# Recognizing a mixed polar and apolar surface on an archaeal acetate–CoA ligase

This site on an archaeal ADP-forming acetate–CoA ligase mixes charged side chains, exposed backbone and hydrophobic patches. A binder has to cover the apolar surface while compensating the polar groups for the water it displaces. The binder here is a nanobody of 125 residues. All structures and binding outcomes described below are computed, and none has been measured.

Target sequence: MTDEEAIQEIIESAREDERTELTEYESKQLLSAWEIPTTRTRLAGNKLEAVRAARIIKYPVVAKIASPEILHKSDVGGVKVGLASEIEVRHAFDDMIANAKAQYPDAETWGVTVQEFIPGGREVIIGVSQDPSFGPTLMFGIGGIWVEVLEDVSFRLPPISDEEARKMIQEIKGYPTLTGARGGSPADIDALSEILQKISQLAMEIDQISEIDLNPVFVLDEGEGAKAADARIILKEPKEDNEE

Starting nanobody: EVQLVESGGGLVQPGGSLRLSCAASRFTIDYYNNYWVRQAPGKGLEWVSEIYAGSDYTKYPDSVKGRFTISRDNAKNTLYLQMNSLRPEDTAVYYCAAEGVGDPSGGFGRRPYYRGQGTLVTVSS

Residues are numbered sequentially along each chain, without an antibody numbering scheme. Every substitution is in the nanobody, and each design is built from and compared with the current lead, which is initially the starting sequence.

## Hydrogen bonds and tyrosine contacts across the interface

Arg111Tyr replaces a CDR3 arginine that lies against target Asn215 and hydrogen-bonds to its backbone. The variant is predicted to lose affinity for the target. No reliable binding geometry emerges for it, so the reason is an inference: a rigid phenol may be unable to place a donor where the flexible arginine does.

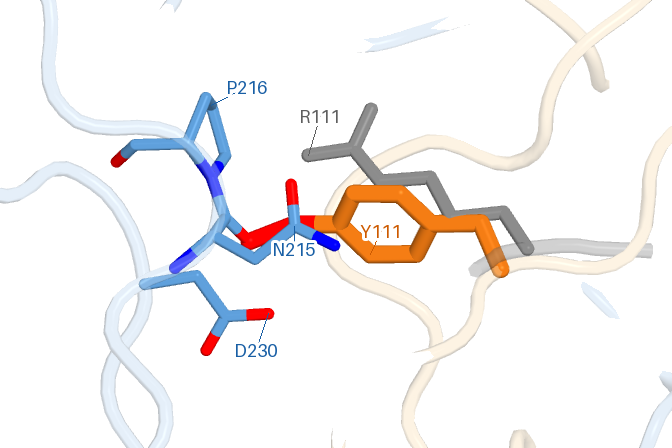
Arg111Tyr is shown with the old side chain in gray, the new one in orange, and target Asn215, Pro216 and Asp230 in blue. Dashes in these pictures mark polar contacts in a single prediction; only those that persist from model to model count as bonds in the text.

Tyr35Ile and Lys59His are made together. Tyr35 in CDR1 rests on target Ile145, while Lys59 in CDR2 hydrogen-bonds to the backbone of target Pro119. The computed call for the pair is that binding is down. The variant cannot be placed on the target with confidence. Both new side chains are shorter and may fall short of their partners, but their effects cannot be separated.

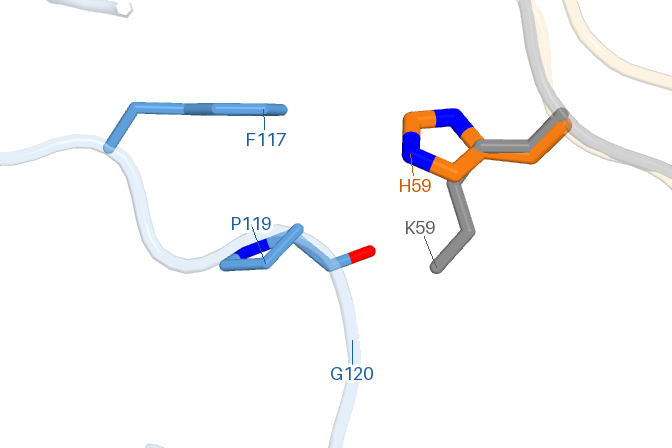
Lys59His is shown near target Phe117, Pro119 and Gly120, with the variant laid onto the earlier design's pose.

Tyr32Phe comes with Gly109Ala. Tyr32 in CDR1 touches target Ser74 and hydrogen-bonds to Asp75, and the backbone of Gly109 in CDR3 bonds to target Asp213 and Asn215. Compared with the current lead, this variant is the weaker predicted binder. Its bound arrangement is uncertain. The missing hydroxyl, a new methyl at a close backbone approach, or both could be responsible.

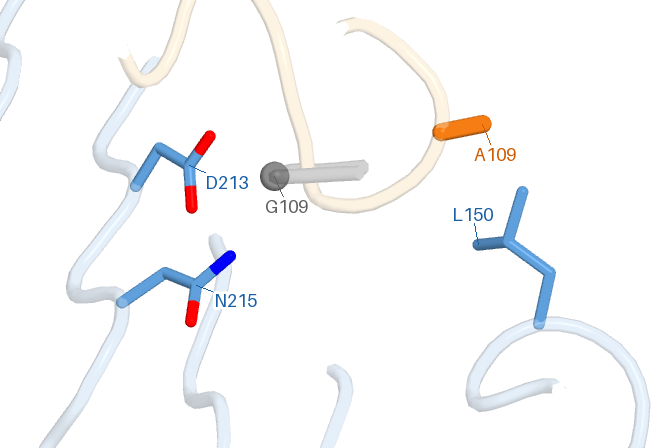
Gly109Ala is shown near target Leu150, Asp213 and Asn215, with the variant superimposed on the earlier pose.

## The target segment from His72 to Gly82 and the apolar patches

Tyr31Phe removes the hydroxyl from a CDR1 ring that covers target Val76 and Gly77 and hydrogen-bonds to Asn99. Once it is made, the modelled interaction is severely undermined, and no dependable complex is found. Since the ring is retained, the result suggests that the hydroxyl matters in this setting, as a bonding partner or by keeping the ring's edge polar.

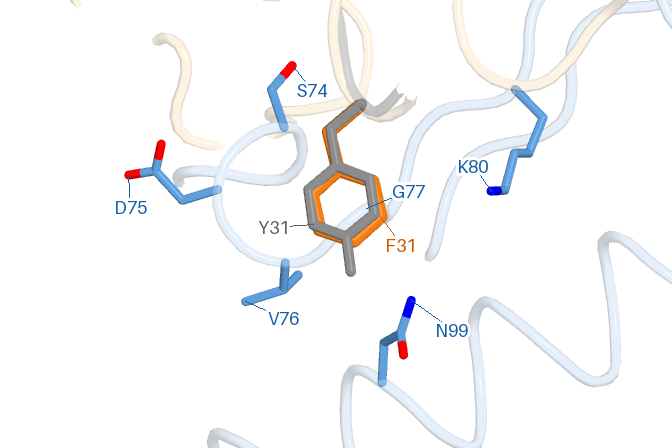
Tyr31Phe, overlaid on the earlier pose, is shown with target Val76, Gly77 and Asn99 among its neighbours.

Ser55Phe changes a CDR2 serine that hydrogen-bonds to the backbone of target Val81. When binding is computed, the result is a large loss relative to the current lead. The new contacts cannot be established. Phenylalanine has no hydroxyl to offer the target strand, and its bulk probably hinders close approach.

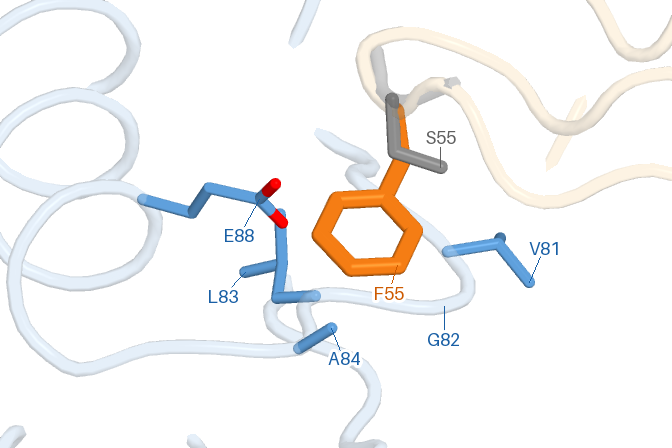
Ser55Phe, overlaid on the earlier pose, is shown beside target Val81, Gly82 and Leu83.

Tyr57Asn and Phe108Leu alter separate aromatic contacts. Tyr57 in CDR2 lies on target Pro60, Gly82 and Phe117, and Phe108 in CDR3 sits against target Ile125, Gly127, Met139 and Val153. The predicted effect on binding is strongly unfavorable. No trustworthy geometry results. Smaller side chains plausibly cover these apolar patches less well, though neither substitution can be blamed individually.

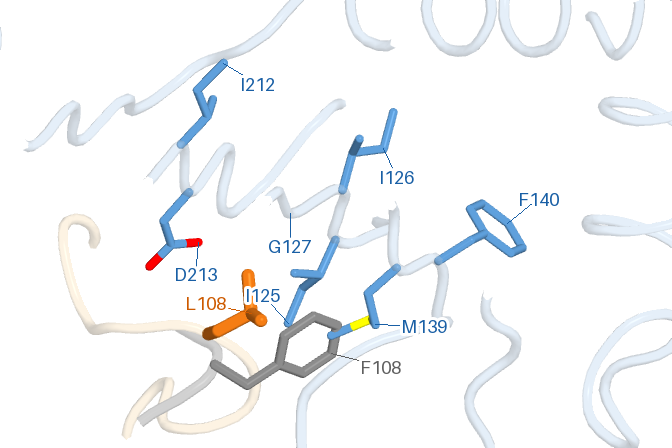
Phe108Leu is shown with target residues including Ile125, Gly127 and Met139.

Asp103Met is paired with Tyr113Asn, both in CDR3. Asp103 contacts target His72, Lys73 and Ser74, bonding to the backbone of Lys73 and Ser74 and to the serine hydroxyl, although it lies near the like charge of target Asp75. Tyr113 leans on target Ile145 and Trp146. The variant is expected to lose a great deal of affinity, and its placement is unresolved. Any relief of charge repulsion is apparently outweighed by lost hydrogen bonding, lost aromatic packing or both.

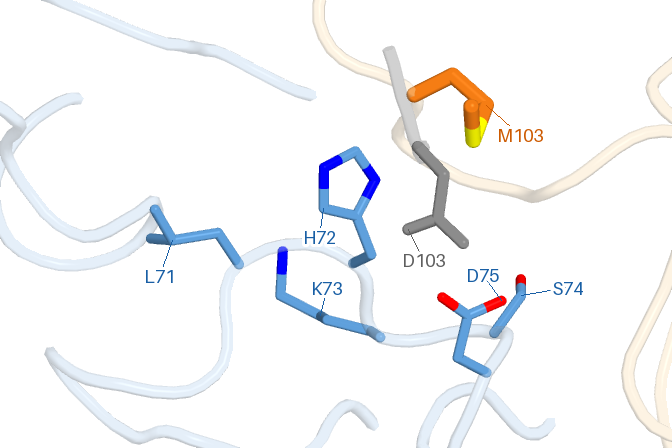
Asp103Met is shown against the target stretch from Leu71 to Asp75.

Tyr52Leu replaces a CDR2 ring that contacts target Val81 and Phe117. Here the prediction is that binding is down. There is no firm model of the complex, but a branched aliphatic group may fit this patch less well than a broad, flat ring. The starting sequence remains the current lead.

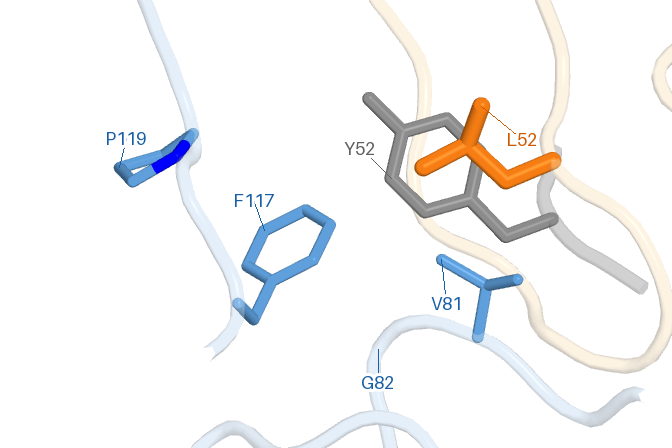
Tyr52Leu is shown with target Val81, Gly82, Phe117 and Pro119.

## CDR3 between target Ser74 and Asp230

Gly100Ala adds a methyl to a CDR3 residue that only grazes target Ser74. Built from the current lead, the variant is the stronger predicted binder, and Ala100 is carried forward. The alanine makes no more than the same marginal contact, and binder Asp103 loses its bond to the side chain of target Ser74. The contacts therefore do not explain the gain. One possibility is that alanine restricts the loop and lowers the cost of ordering it.

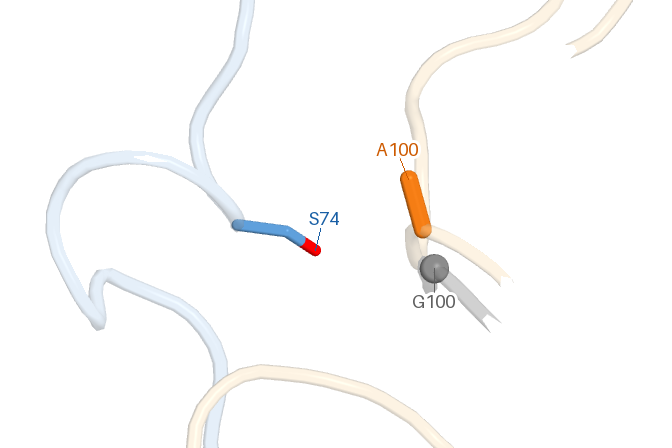
Gly100Ala is shown next to target Ser74.

Gly102Ser changes a glycine that makes only glancing contact with target Lys73 and Asp230. With this substitution, the modelled interaction is strengthened, and Ser102 joins Ala100 in the current lead. The serine hydrogen-bonds to target Lys64 and Asp230 and also rests against the lysine. A hydroxyl can both accept and donate hydrogen bonds, which probably suits a small space between opposite charges.

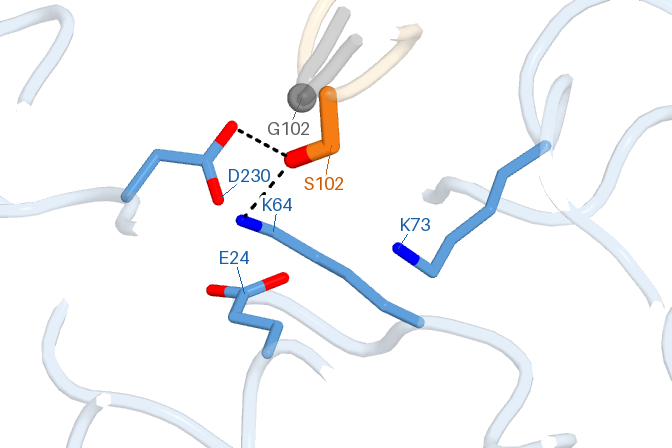
Gly102Ser is shown among target Glu24, Lys64, Lys73 and Asp230.

Asp103Leu is made alone. In the current lead, the aspartate touches target His72 and Ser74, bonds to the backbone of Lys73 and Ser74, and remains close to Asp75. The computed result for binding is a loss relative to that lead. Leucine lies instead on target Asp213, Asn215, Asp230, Ala231 and Arg232, with its backbone bonded to Asp230. Binder Ser105 gains contact with target His72, and binder Gly107 gains a backbone bond to target Arg232. However, binder Ser102 lets go of target Lys64, and binder Tyr32 leaves target Ser74. The rearrangement seems to cost more than the new contacts return.

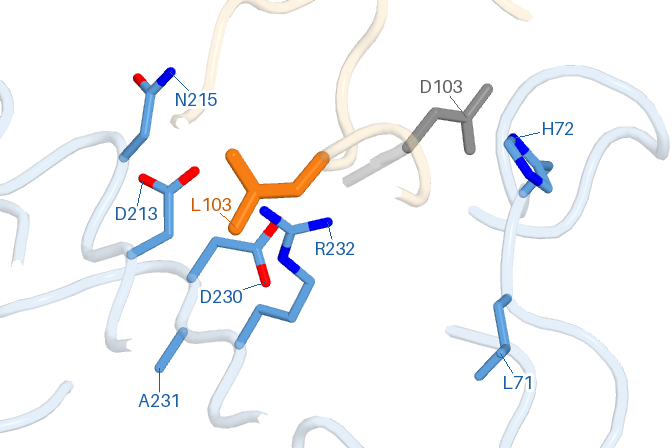
Asp103Leu is shown with target His72, Asp213, Asn215 and Asp230 to Arg232.

Pro104Phe and Gly107Pro are introduced together. Pro104 touches target Leu71, His72 and Arg232, whereas Gly107 has no persistent partner. The predicted effect on binding is favorable, and both enter the current lead. Phe104 spreads over target Asp213, Asn215, Asp230, Ala231 and Arg232, while Pro107 still makes no lasting contact.

Their neighbours adjust. Binder Phe108 trades target Ile125 for Phe155, and binder Arg110 takes up target Ile125 and bonds to the backbone of Ile142. Binder Asp103 releases target Ser74. Phe104 covers the surface that Leu103 reached in the preceding design, but here Ser102 keeps its bond to target Lys64, which may help explain the difference. Ring packing, loop stiffening by proline or both could supply the gain.

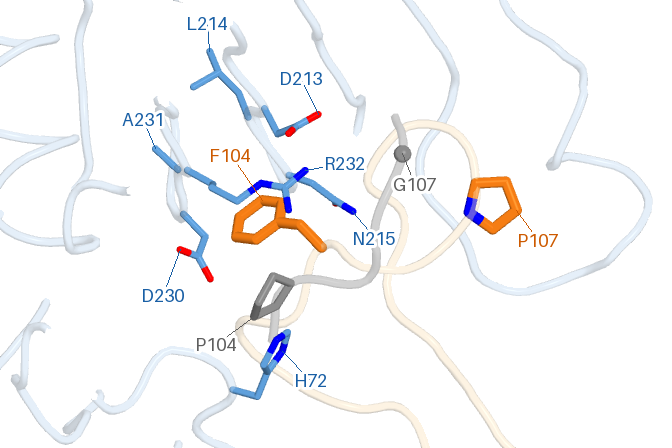
Pro104Phe and Gly107Pro are shown with target His72, Asp213 to Asn215 and Asp230 to Arg232.

## Contacts flanking the middle of CDR3

Tyr32Pro is combined with Tyr113Phe. In the current lead, Tyr32 touches target Ser74 and Tyr113 touches target Ile145. This variant is predicted to lose affinity sharply. The nanobody shifts on the target: Pro32 has no stable contact, and Phe113 meets target Ile145, Glu148 and Val149. Binder Tyr31 leaves target Asp75, Val76 and Gly77 for Val79, while binder Leu45 and Tyr52 pick up target Val149 and Gly120, respectively. Proline may distort CDR1, but the pairing leaves the cause open.

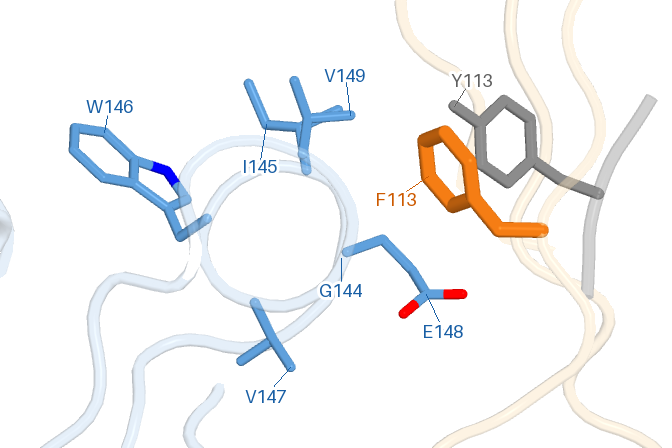
Tyr113Phe is shown along the target segment from Gly144 to Val149.

Asp103Asn and Arg111Thr each remove a charge from CDR3. Asp103 now rests on target His72, and Arg111 hydrogen-bonds to target Asn215. The computed call is that binding is far down, with no well-defined complex. Threonine may be too short to reach Asn215, and the aspartate's charge may matter more than its contacts suggest. Neither possibility is isolated, and neither substitution is kept.

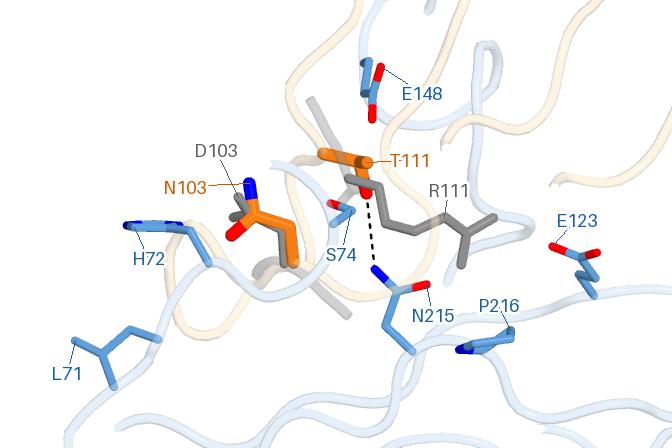
Asp103Asn and Arg111Thr are shown with target residues including His72, Glu123, Glu148 and Asn215.

## The assembled interface

The best design overall carries Gly100Ala, Gly102Ser, Pro104Phe and Gly107Pro, all in CDR3. It is predicted to bind far better than the starting nanobody, and its interface is modelled with confidence.

Final nanobody: EVQLVESGGGLVQPGGSLRLSCAASRFTIDYYNNYWVRQAPGKGLEWVSEIYAGSDYTKYPDSVKGRFTISRDNAKNTLYLQMNSLRPEDTAVYYCAAEAVSDFSGPFGRRPYYRGQGTLVTVSS

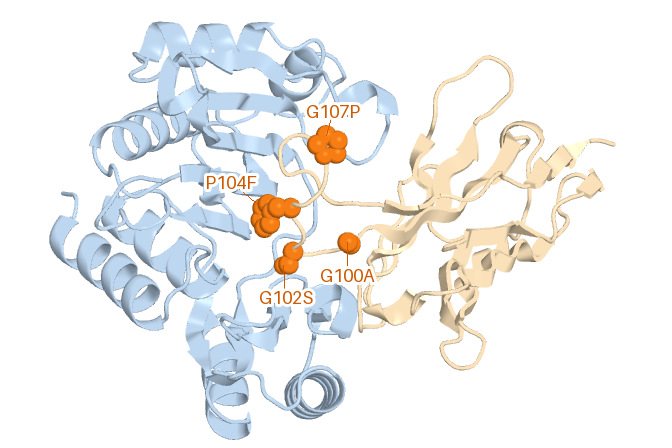
The whole final complex is shown with the target in pale blue, the binder in pale orange and the side chains that differ from the start as orange spheres.

The predictions favor keeping the binder's CDR1 and CDR2 contacts: Tyr31 beside target Val76 and Gly77, an aromatic ring at position 52 against target Val81 and Phe117, and a small hydrogen-bonding side chain at 55. Evidence for binder Tyr32, Tyr35, Tyr57, Lys59, Phe108, Gly109 and Tyr113 comes only from paired substitutions. Framework Val37 and Leu45 cover target Trp146 but are untested.

In CDR3, the predictions favor alanine at 100, a small hydroxyl at 102 bridging target Lys64 and Asp230, and phenylalanine at 104 together with proline at 107. They also favor retaining Asp103 and the long donor Arg111. They disfavor shrinking the interface aromatics, putting bulk against the backbone of target Val81, and gaining hydrophobic contact at the expense of the polar bridge made by binder Ser102.